# Shaping a helical minibinder against a lipocalin-like protein

The starting design was a helical minibinder of 67 residues, and the model could not place it on its target with any certainty. That target was a lipocalin-like domain-containing protein from Myxococcia. All structures and binding outcomes here were computer predictions, judged by a model's rating of the interface rather than by experiment.

Target sequence: MPMRRFSWLCALSLLGLLGTACGDPCGDPEDRLVPLSELPCNMTNAEGVWESHPFPPLVTEACNWLEFRGCSTYEIEHPLGRIPSDIIGYISFEQDGRLSTLGSGNSFVIEEAGDSTVIIRNTQNQLFYLRLVLQ

Starting binder sequence: SDAEMLARIQELVDRLEGLGIPDDRHMRHNLDQARLLLDNPGEFSSEAIQFFLDNFREFVEEIEAAQ

Modelled complex:
Amino acid sequence: MPMRRFSWLCALSLLGLLGTACGDPCGDPEDRLVPLSELPCNMTNAEGVWESHPFPPLVTEACNWLEFRGCSTYEIEHPLGRIPSDIIGYISFEQDGRLSTLGSGNSFVIEEAGDSTVIIRNTQNQLFYLRLVLQ
Amino acid sequence: SDAEMLARIQELVDRLEGLGIPDDRHMRHNLDQARLLLDNPGEFSSEAIQFFLDNFREFVEEIEAAQ
């Protein structure tokens, strides 16, 4: 009796290990639409570069970076009227963007770029704060 | 520990600056943030420091691989 139960538990453990090895580190990804009205501090400079948030902050205000939830996909509106020639994402653990870094392939993926939106996915199961620079 | 993480960040700064790579807005941004952290370590949580270290290491390694 104990040997059969032990052997069955070992088989179940192996199946569980195989399942976890194939597991998705992200839960259920969410789709979010971010219209320009949710980016009140967005700006375009004289060179035509659009920024979702100024950095360093140009004024004293609550221009916290965009919440960039783990494993979620964001369709973010931009005013360029053309497909951006360059899409740069900065990510930070801090809402004000301090200690931010340039997002790289393990942090987010650009899924689409259009003349009025970009679609970006957070590829980690971690809350970050996002600032975009589009050219 | 925080001290170990800061030491690794300093090492990565030295490696990146040692490459002599031309002026790039994004490289300067990452270096400026690393310097901010190294000059003001008490202003940031251990979790924030670890987050920066992980991303900064990836950035430096990608630049090195592109050389």
């Amino acid at each position: 009796m104990p040997m059969r139960r032990f052997s069955w538990l070992c088989a179940l453990s192996l199946l569980g290990l195989l399942g976890t090895a194939c597991g998705d580190p992200c839960g259920d990804p969410e789709d979010r639409l971010v219209p320009l009205s949710e980016l009140p501090c967005n700006m375009t400079n004289a060179e035509g570069v659009w920024e979702s948030h100024p950095f360093p902050p140009l004024v004293t205000e609550a221009c916290n970076w965009l919440e960039f939830r783990g494993c979620s996909t964001y369709e973010i509106e931009h005013p360029l009227g053309r497909i951006p020639s360059d899409i740069i994402g900065y990510i930070s653990f801090e809402q004000d963007g301090r200690l931010s870094t340039l997002g790289s392939g393990n942090s987010f993926v650009i899924e689409e770029a259009g003349d009025s939106t970009v679609i970006i996915r957070n590829t980690q199961n971690q809350l970050f704060y996002l600032r975009l620079v589009l050219q | 520990s925080d001290a170990e993480m800061l030491a690794r960040i300093q090492e990565l700064v030295d490696r990146l600056e040692g490459l002599g790579i031309p002026d790039d807005r994004h490289m300067r941004h990452n270096l400026d943030q690393a310097r901010l952290l190294l000059d003001n370590p008490g202003e940031f949580s251990s979790e924030a420091i670890q987050f920066f270290l992980d991303n900064f290491r990836e950035f430096v390694e990608e630049i090195e691989a592109a050389q």

Each variant was made from, and compared with, the best design so far, called the reference. Changes were always to the binder.

## Helix 3 at position 48

The first change was Ala48 to Asn, in helix 3. With the starting pose unsettled, the alanine had no contacts that could be trusted. The variant was a better predicted binder and became the reference. Asn48 lay against the target's Phe93, which suggested that its amide offered the ring a surface that a lone methyl group could not.

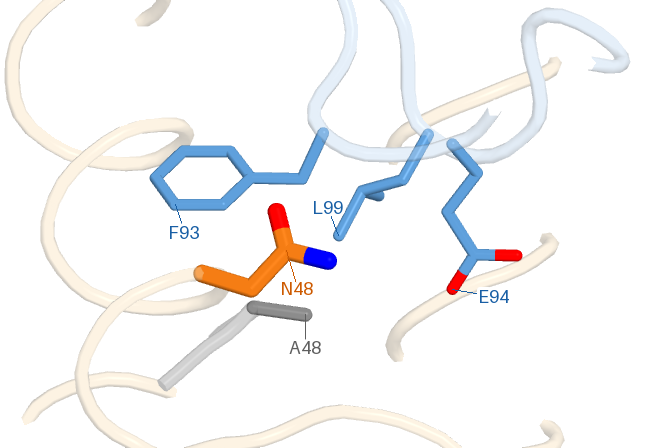
Ala48 to Asn near target Phe93, Glu94 and Leu99, with the old side chain in gray, the new one in orange and target residues in blue. Only one of the repeated predictions is pictured each time, with dashes for its possible hydrogen bonds; only those that persist from model to model count as bonds in the text.

## Helix 2 beside target Arg98 and Leu99

Leu37 to Ala shortened a helix 2 side chain that had rested on the target's Leu99. The modelled interaction got stronger, and the change was kept. Ala37 only grazed Leu99, while the binder's Leu36 gained a contact with target Arg98. Removing bulk may have let the helix settle more comfortably against this target loop.

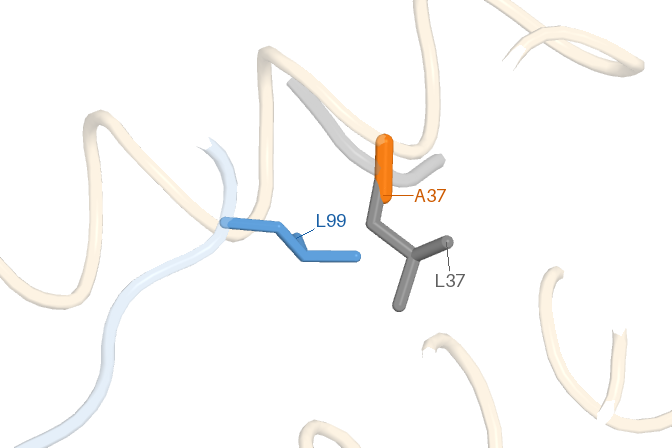
Leu37 to Ala, shown with target Leu99.

Next came Leu36 to Gln, at the residue now leaning on target Arg98. The predicted effect was strongly negative. Gln36 hardly reached the arginine, and the binder's Asn48 picked up a contact with target Leu99. Arginine has a hydrocarbon stem beneath its charged tip, and a nonpolar leucine probably suited that stem better than a polar amide did.

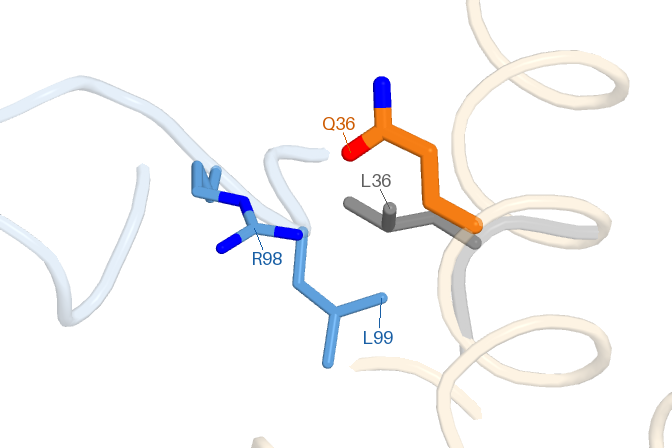
Leu36 to Gln, shown with target Arg98 and Leu99.

Leu36 to Ala cut the same partner of Arg98 down to a methyl group. This variant was a much poorer predicted binder. Ala36 made no lasting contact with the target, the binder's His26 lost its hydrogen bond to target Tyr90, and Asn48 again met Leu99. Together, the two replacements implied that position 36 needed reach as well as nonpolar character, and the leucine stayed.

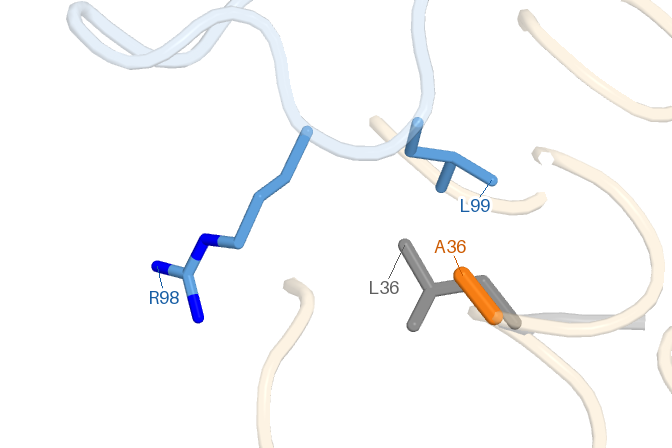
Leu36 to Ala beside target Arg98 and Leu99.

## Helix 3 along the target loop from Phe93 to Thr101

Phe52 to Arg replaced a ring that lay across the target's Leu99, Ser100 and Thr101. The modelled interaction became far weaker, and the binder no longer had a dependable placement. A flexible, charged side chain was presumably ill suited to a patch that had been covered by a flat, nonpolar ring.

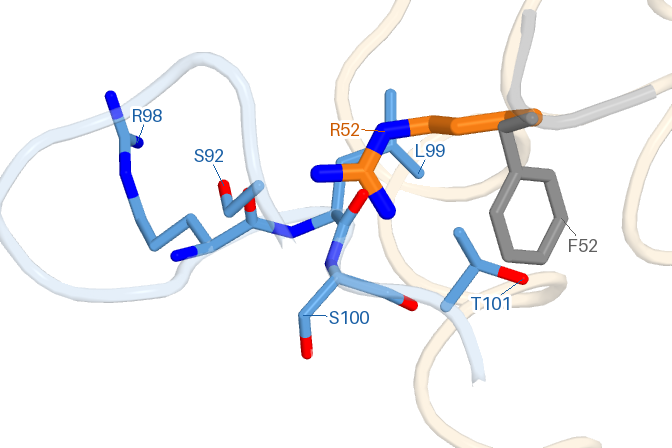
Phe52 to Arg, overlaid on the reference pose, with target Ser92 and Arg98 through Thr101.

Asn48 to Tyr enlarged a residue that, in the current reference, touched target Phe93 and also hydrogen bonded to Glu94. The result was a poorer predicted binder. Tyr48 hydrogen bonded to the target's Ser92 and to the backbone of Phe93, Arg98 and Leu99, and it pressed against Phe93, Glu94 and Leu99. These contacts did not explain the decline, although losing the bond to Glu94 or crowding the loop may have contributed. A busier interface was not necessarily a better one.

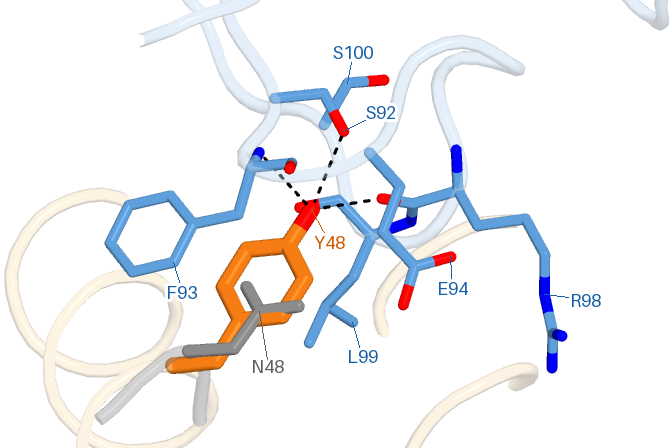
Asn48 to Tyr among target Ser92, Phe93, Glu94, Arg98, Leu99 and Ser100.

## Helix 2 and the binder's connecting loop

One variant combined Arg25 to Val with His29 to Val. Arg25 had merely brushed the target's Val49, Tyr90 and Val133, whereas His29 had sat against Phe55 and Tyr90 and hydrogen bonded to Ser100. The predicted effect was large and negative. Val25 skimmed Tyr90, and Val29 still met both aromatic rings but could not bond to Ser100. That lost bond was a plausible cause, as was valine's low preference for helices, but neither change was tested alone.

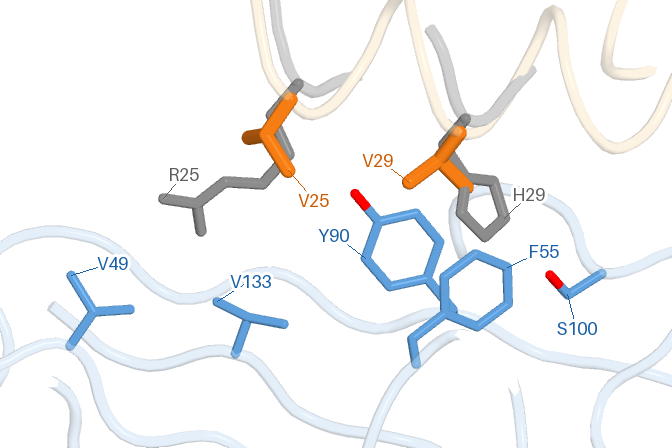
Arg25 to Val and His29 to Val, with target Val49, Phe55, Tyr90, Ser100 and Val133.

His26 to Phe was paired with Glu43 to Asp. His26 had contacted target Ile88 and hydrogen bonded to Tyr90, while Glu43, in the loop between helices 2 and 3, had formed a salt bridge with target Arg98. The pair made a better predicted binder, and both changes were carried forward. Phe26 gave up the hydrogen bond and nestled against the target's Ile88 and Leu102, and Asp43 preserved the salt bridge. A nonpolar ring may have suited those aliphatic side chains, or the shorter acid may have held the bridge with less flexibility; the credit could not be divided.

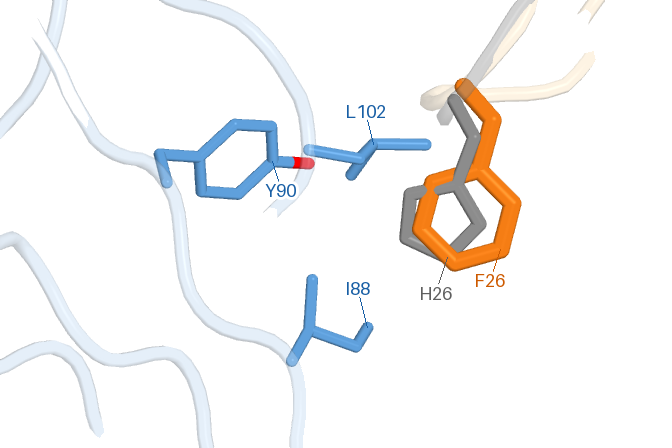
His26 to Phe, shown with target Ile88, Tyr90 and Leu102.

Asp43 to Trp then put a large, neutral ring in place of the acid that paired with target Arg98. The modelled interaction weakened sharply, and no reliable pose remained. Both glutamate and aspartate had supported the salt bridge, so loss of the negative charge was a likely reason, perhaps compounded by tryptophan's bulk.

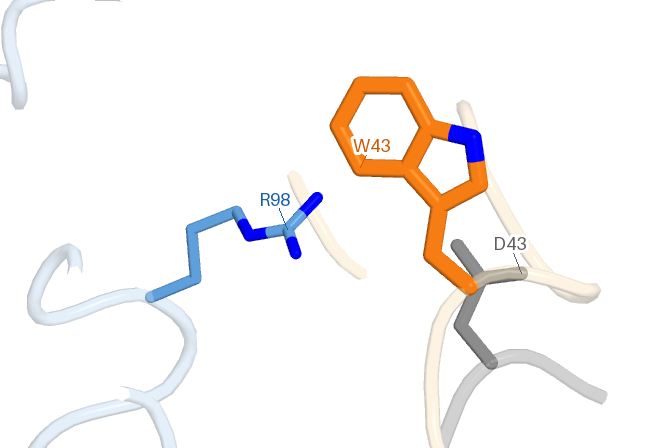
Asp43 to Trp beside target Arg98.

Arg25 to Ile and Gln33 to Leu were made together. Arg25 had only glancing contact with the target's Ile88, Tyr90 and Val133. Gln33 lay against target Leu99 and hydrogen bonded to the backbone of Leu99 and Ser100. This was a far poorer predicted binder, which the model could not seat with confidence. A leucine side chain cannot make those hydrogen bonds, which offered one explanation, though the change at position 25 could have shared the blame.

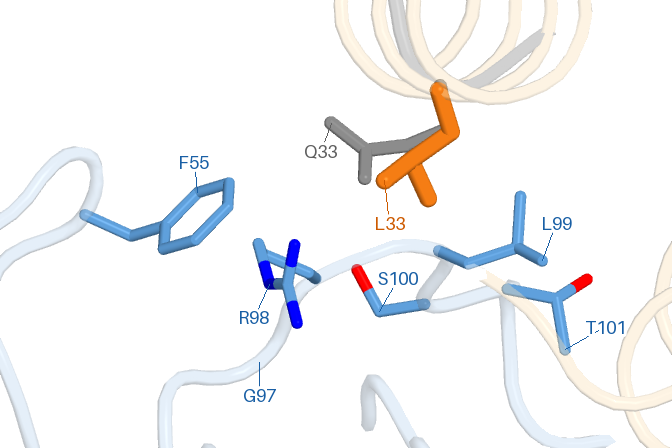
Gln33 to Leu, overlaid on the reference pose, with target Phe55 and Gly97 through Thr101.

Back in the connecting loop, Phe44 to Asp exchanged a ring that touched the target's Glu94, Arg98 and Leu99 for a small acid. The predicted effect was severely negative, and the binder's position became uncertain. Although Arg98 offered an opposite charge, the aspartate probably sacrificed too much packing surface and may have been repelled by Glu94.

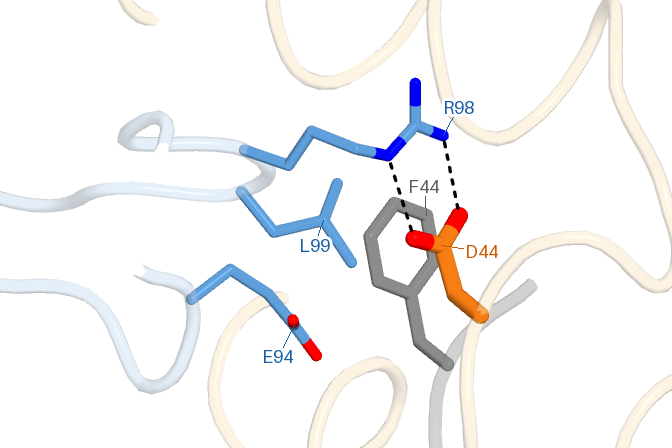
Phe44 to Asp near target Glu94, Arg98 and Leu99.

## Both helices around target Phe93 and Leu99 to Leu102

Phe52 to Val and Asn55 to Ser shortened two side chains in helix 3. In this reference, Phe52 rested on target Leu99 and Asn55 on Thr101. The modelled interaction got much weaker, leaving no trustworthy arrangement of the two chains. The smaller residues may have left gaps over the target loop. This agreed with the earlier hint that position 52 favored its ring, but the effect of Ser55 could not be separated out.

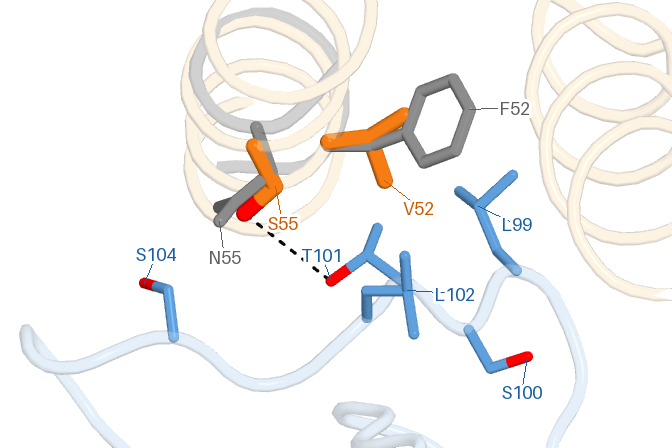
Phe52 to Val and Asn55 to Ser, with target Leu99 through Leu102 and Ser104.

Glu47 to Thr removed a charge from a helix 3 residue in contact with target Phe93. Predicted binding was essentially unchanged, so the reference kept Glu47. Thr47 touched the same ring, suggesting that this contact did not depend on the acid group.

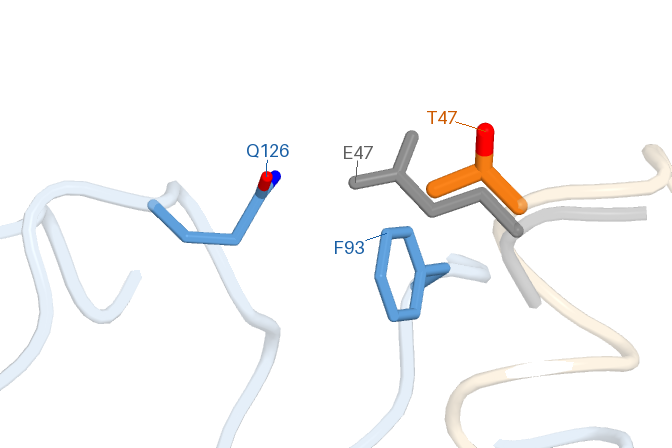
Glu47 to Thr, shown with target Phe93 and Gln126.

Gln33 to Tyr altered, on its own, the helix 2 residue that lay on target Leu99 and bonded to the backbone of Leu99 and Ser100. A much poorer predicted binder resulted, with no settled pose. Tyrosine can form hydrogen bonds, but its hydroxyl sits at the end of a rigid ring and probably could not reproduce the geometry of glutamine's amide. Both variants that removed this amide had fared badly.

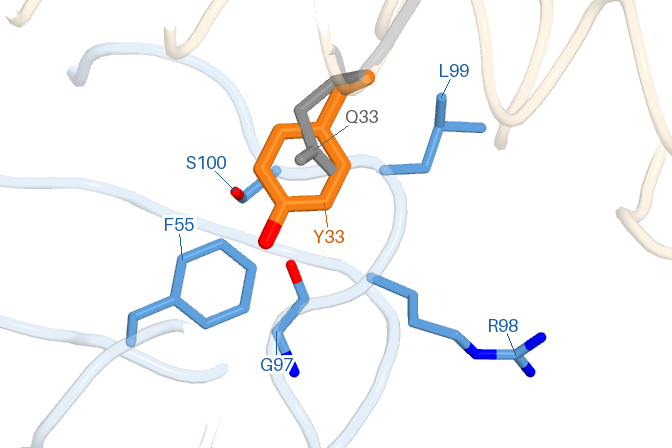
Gln33 to Tyr, overlaid on the reference pose, with target Phe55 and Gly97 through Ser100.

Glu47 to Tyr placed an aromatic ring where the glutamate met target Phe93. The predicted effect was neutral, and the change was not adopted. Tyr47 also lay against Phe93. Since an acid, a small polar residue and a ring all performed similarly, position 47 appeared to be tolerant.

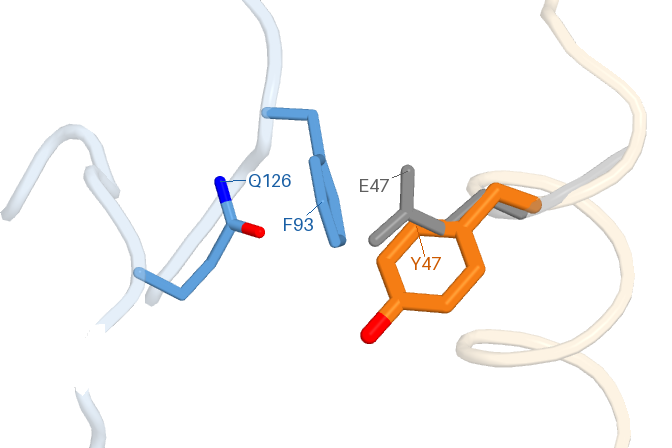
Glu47 to Tyr beside target Phe93 and Gln126.

Asn30 to Glu lengthened and charged a helix 2 side chain that had scarcely reached the target's Thr101 and Leu102. The modelled interaction grew stronger, and this variant became the reference. Glu30 made close contact with Thr101 and hydrogen bonded both to it and to the backbone of Leu102. The extra methylene group likely brought the carboxylate, a good hydrogen bond acceptor, within range of donors on the loop.

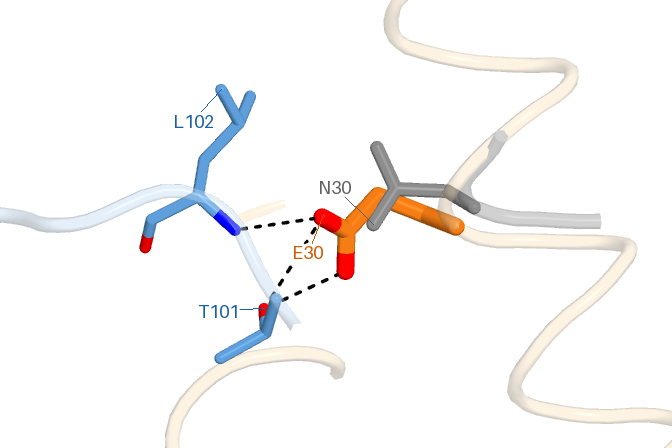
Asn30 to Glu, shown with target Thr101 and Leu102.

Ile49 to Leu moved the branch point of a helix 3 side chain that was only just in touch with target Leu99. The variant was neither a better nor a poorer predicted binder to any clear degree, and Ile49 remained. Leu49 made the same marginal contact, so the exchange of similar nonpolar residues probably altered little that faced the target.

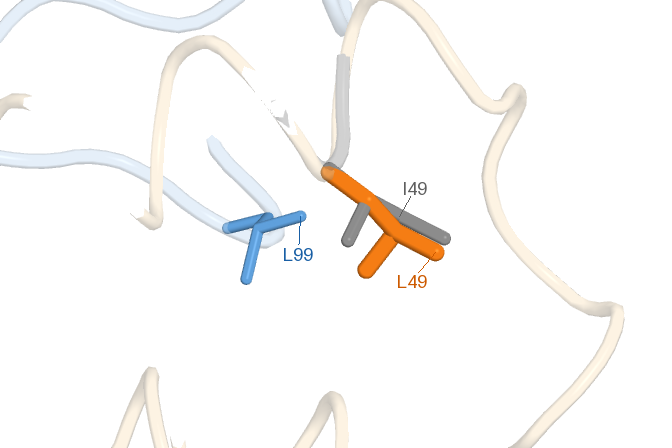
Ile49 to Leu near target Leu99.

Asn48 to Thr replaced the amide that lay on target Phe93 and hydrogen bonded to Glu94. The predicted effect was negative. Thr48 kept both interactions and added packing against Glu94 and Leu99. Elsewhere, the binder's Gln33, Leu36 and Phe51 gained contacts with target Phe55, Leu99 and Thr101, respectively. However, Gln33 lost its bond to the Ser100 backbone, Asp43 its salt bridge with Arg98, and Phe52 the contact it had with Thr101 in this reference. The branched threonine may have shifted the binder, trading well-placed polar interactions for less useful packing.

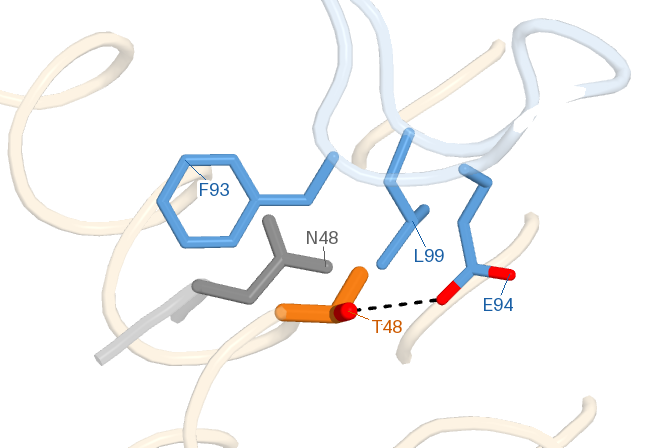
Asn48 to Thr among target Phe93, Glu94 and Leu99.

## The interface as a whole

The best design carried Ala48 to Asn, Leu37 to Ala, His26 to Phe, Glu43 to Asp and Asn30 to Glu. It was a far better predicted binder than the starting design, and its interface was modelled with confidence.

Final binder sequence: SDAEMLARIQELVDRLEGLGIPDDRFMRHELDQARLALDNPGDFSSENIQFFLDNFREFVEEIEAAQ

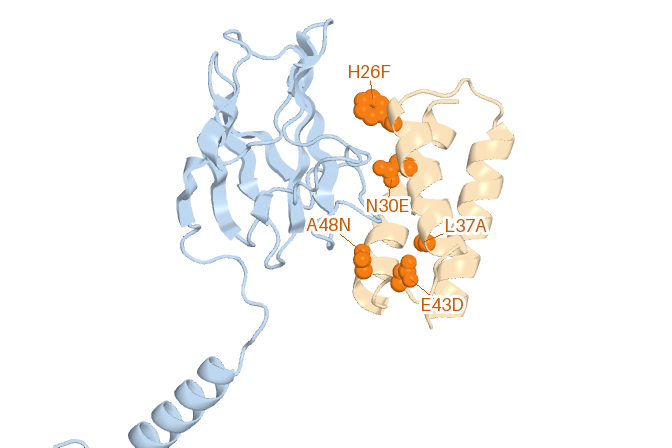
The whole final complex, with the target in pale blue, the binder in pale orange and side chains that differ from the start as orange spheres.

The predictions favored a binder that met the target loop from Phe93 to Leu102 with closely fitted polar groups. On helix 2, these were a glutamine at 33 for the backbone of target Leu99 and Ser100, and a glutamate at 30 for Thr101 and the Leu102 backbone. A histidine at 29, changed only as part of a pair, bonded to Ser100 while resting on Phe55 and Tyr90. An acid at binder position 43 matched target Arg98, and asparagine was the best residue tried at 48, against Phe93 and Glu94.

Around these, the predictions favored nonpolar cover: a leucine at 36 on target Arg98, a phenylalanine at 44 on Arg98 and Leu99, and another at 52 on Leu99 and Thr101. The binder's Phe26 covered Ile88 and Leu102, though its benefit was never isolated. The remaining contacts included Phe51 on target Ile91, Phe93 and Phe128, Asn55 on Thr101, and Phe59 on Leu102, none of them tested individually. Position 37 did better with alanine than with leucine, while 47 and 49 tolerated the replacements tried.

The changes to avoid, by these predictions, were putting a charge in place of the rings at 44 or 52, making 36 small or polar, exchanging the acid at 43 for a bulky ring, and replacing the amides at 33 or 48. Extra contacts were not favored when they came at the cost of the hydrogen bonds and salt bridge already fitted to the target loop.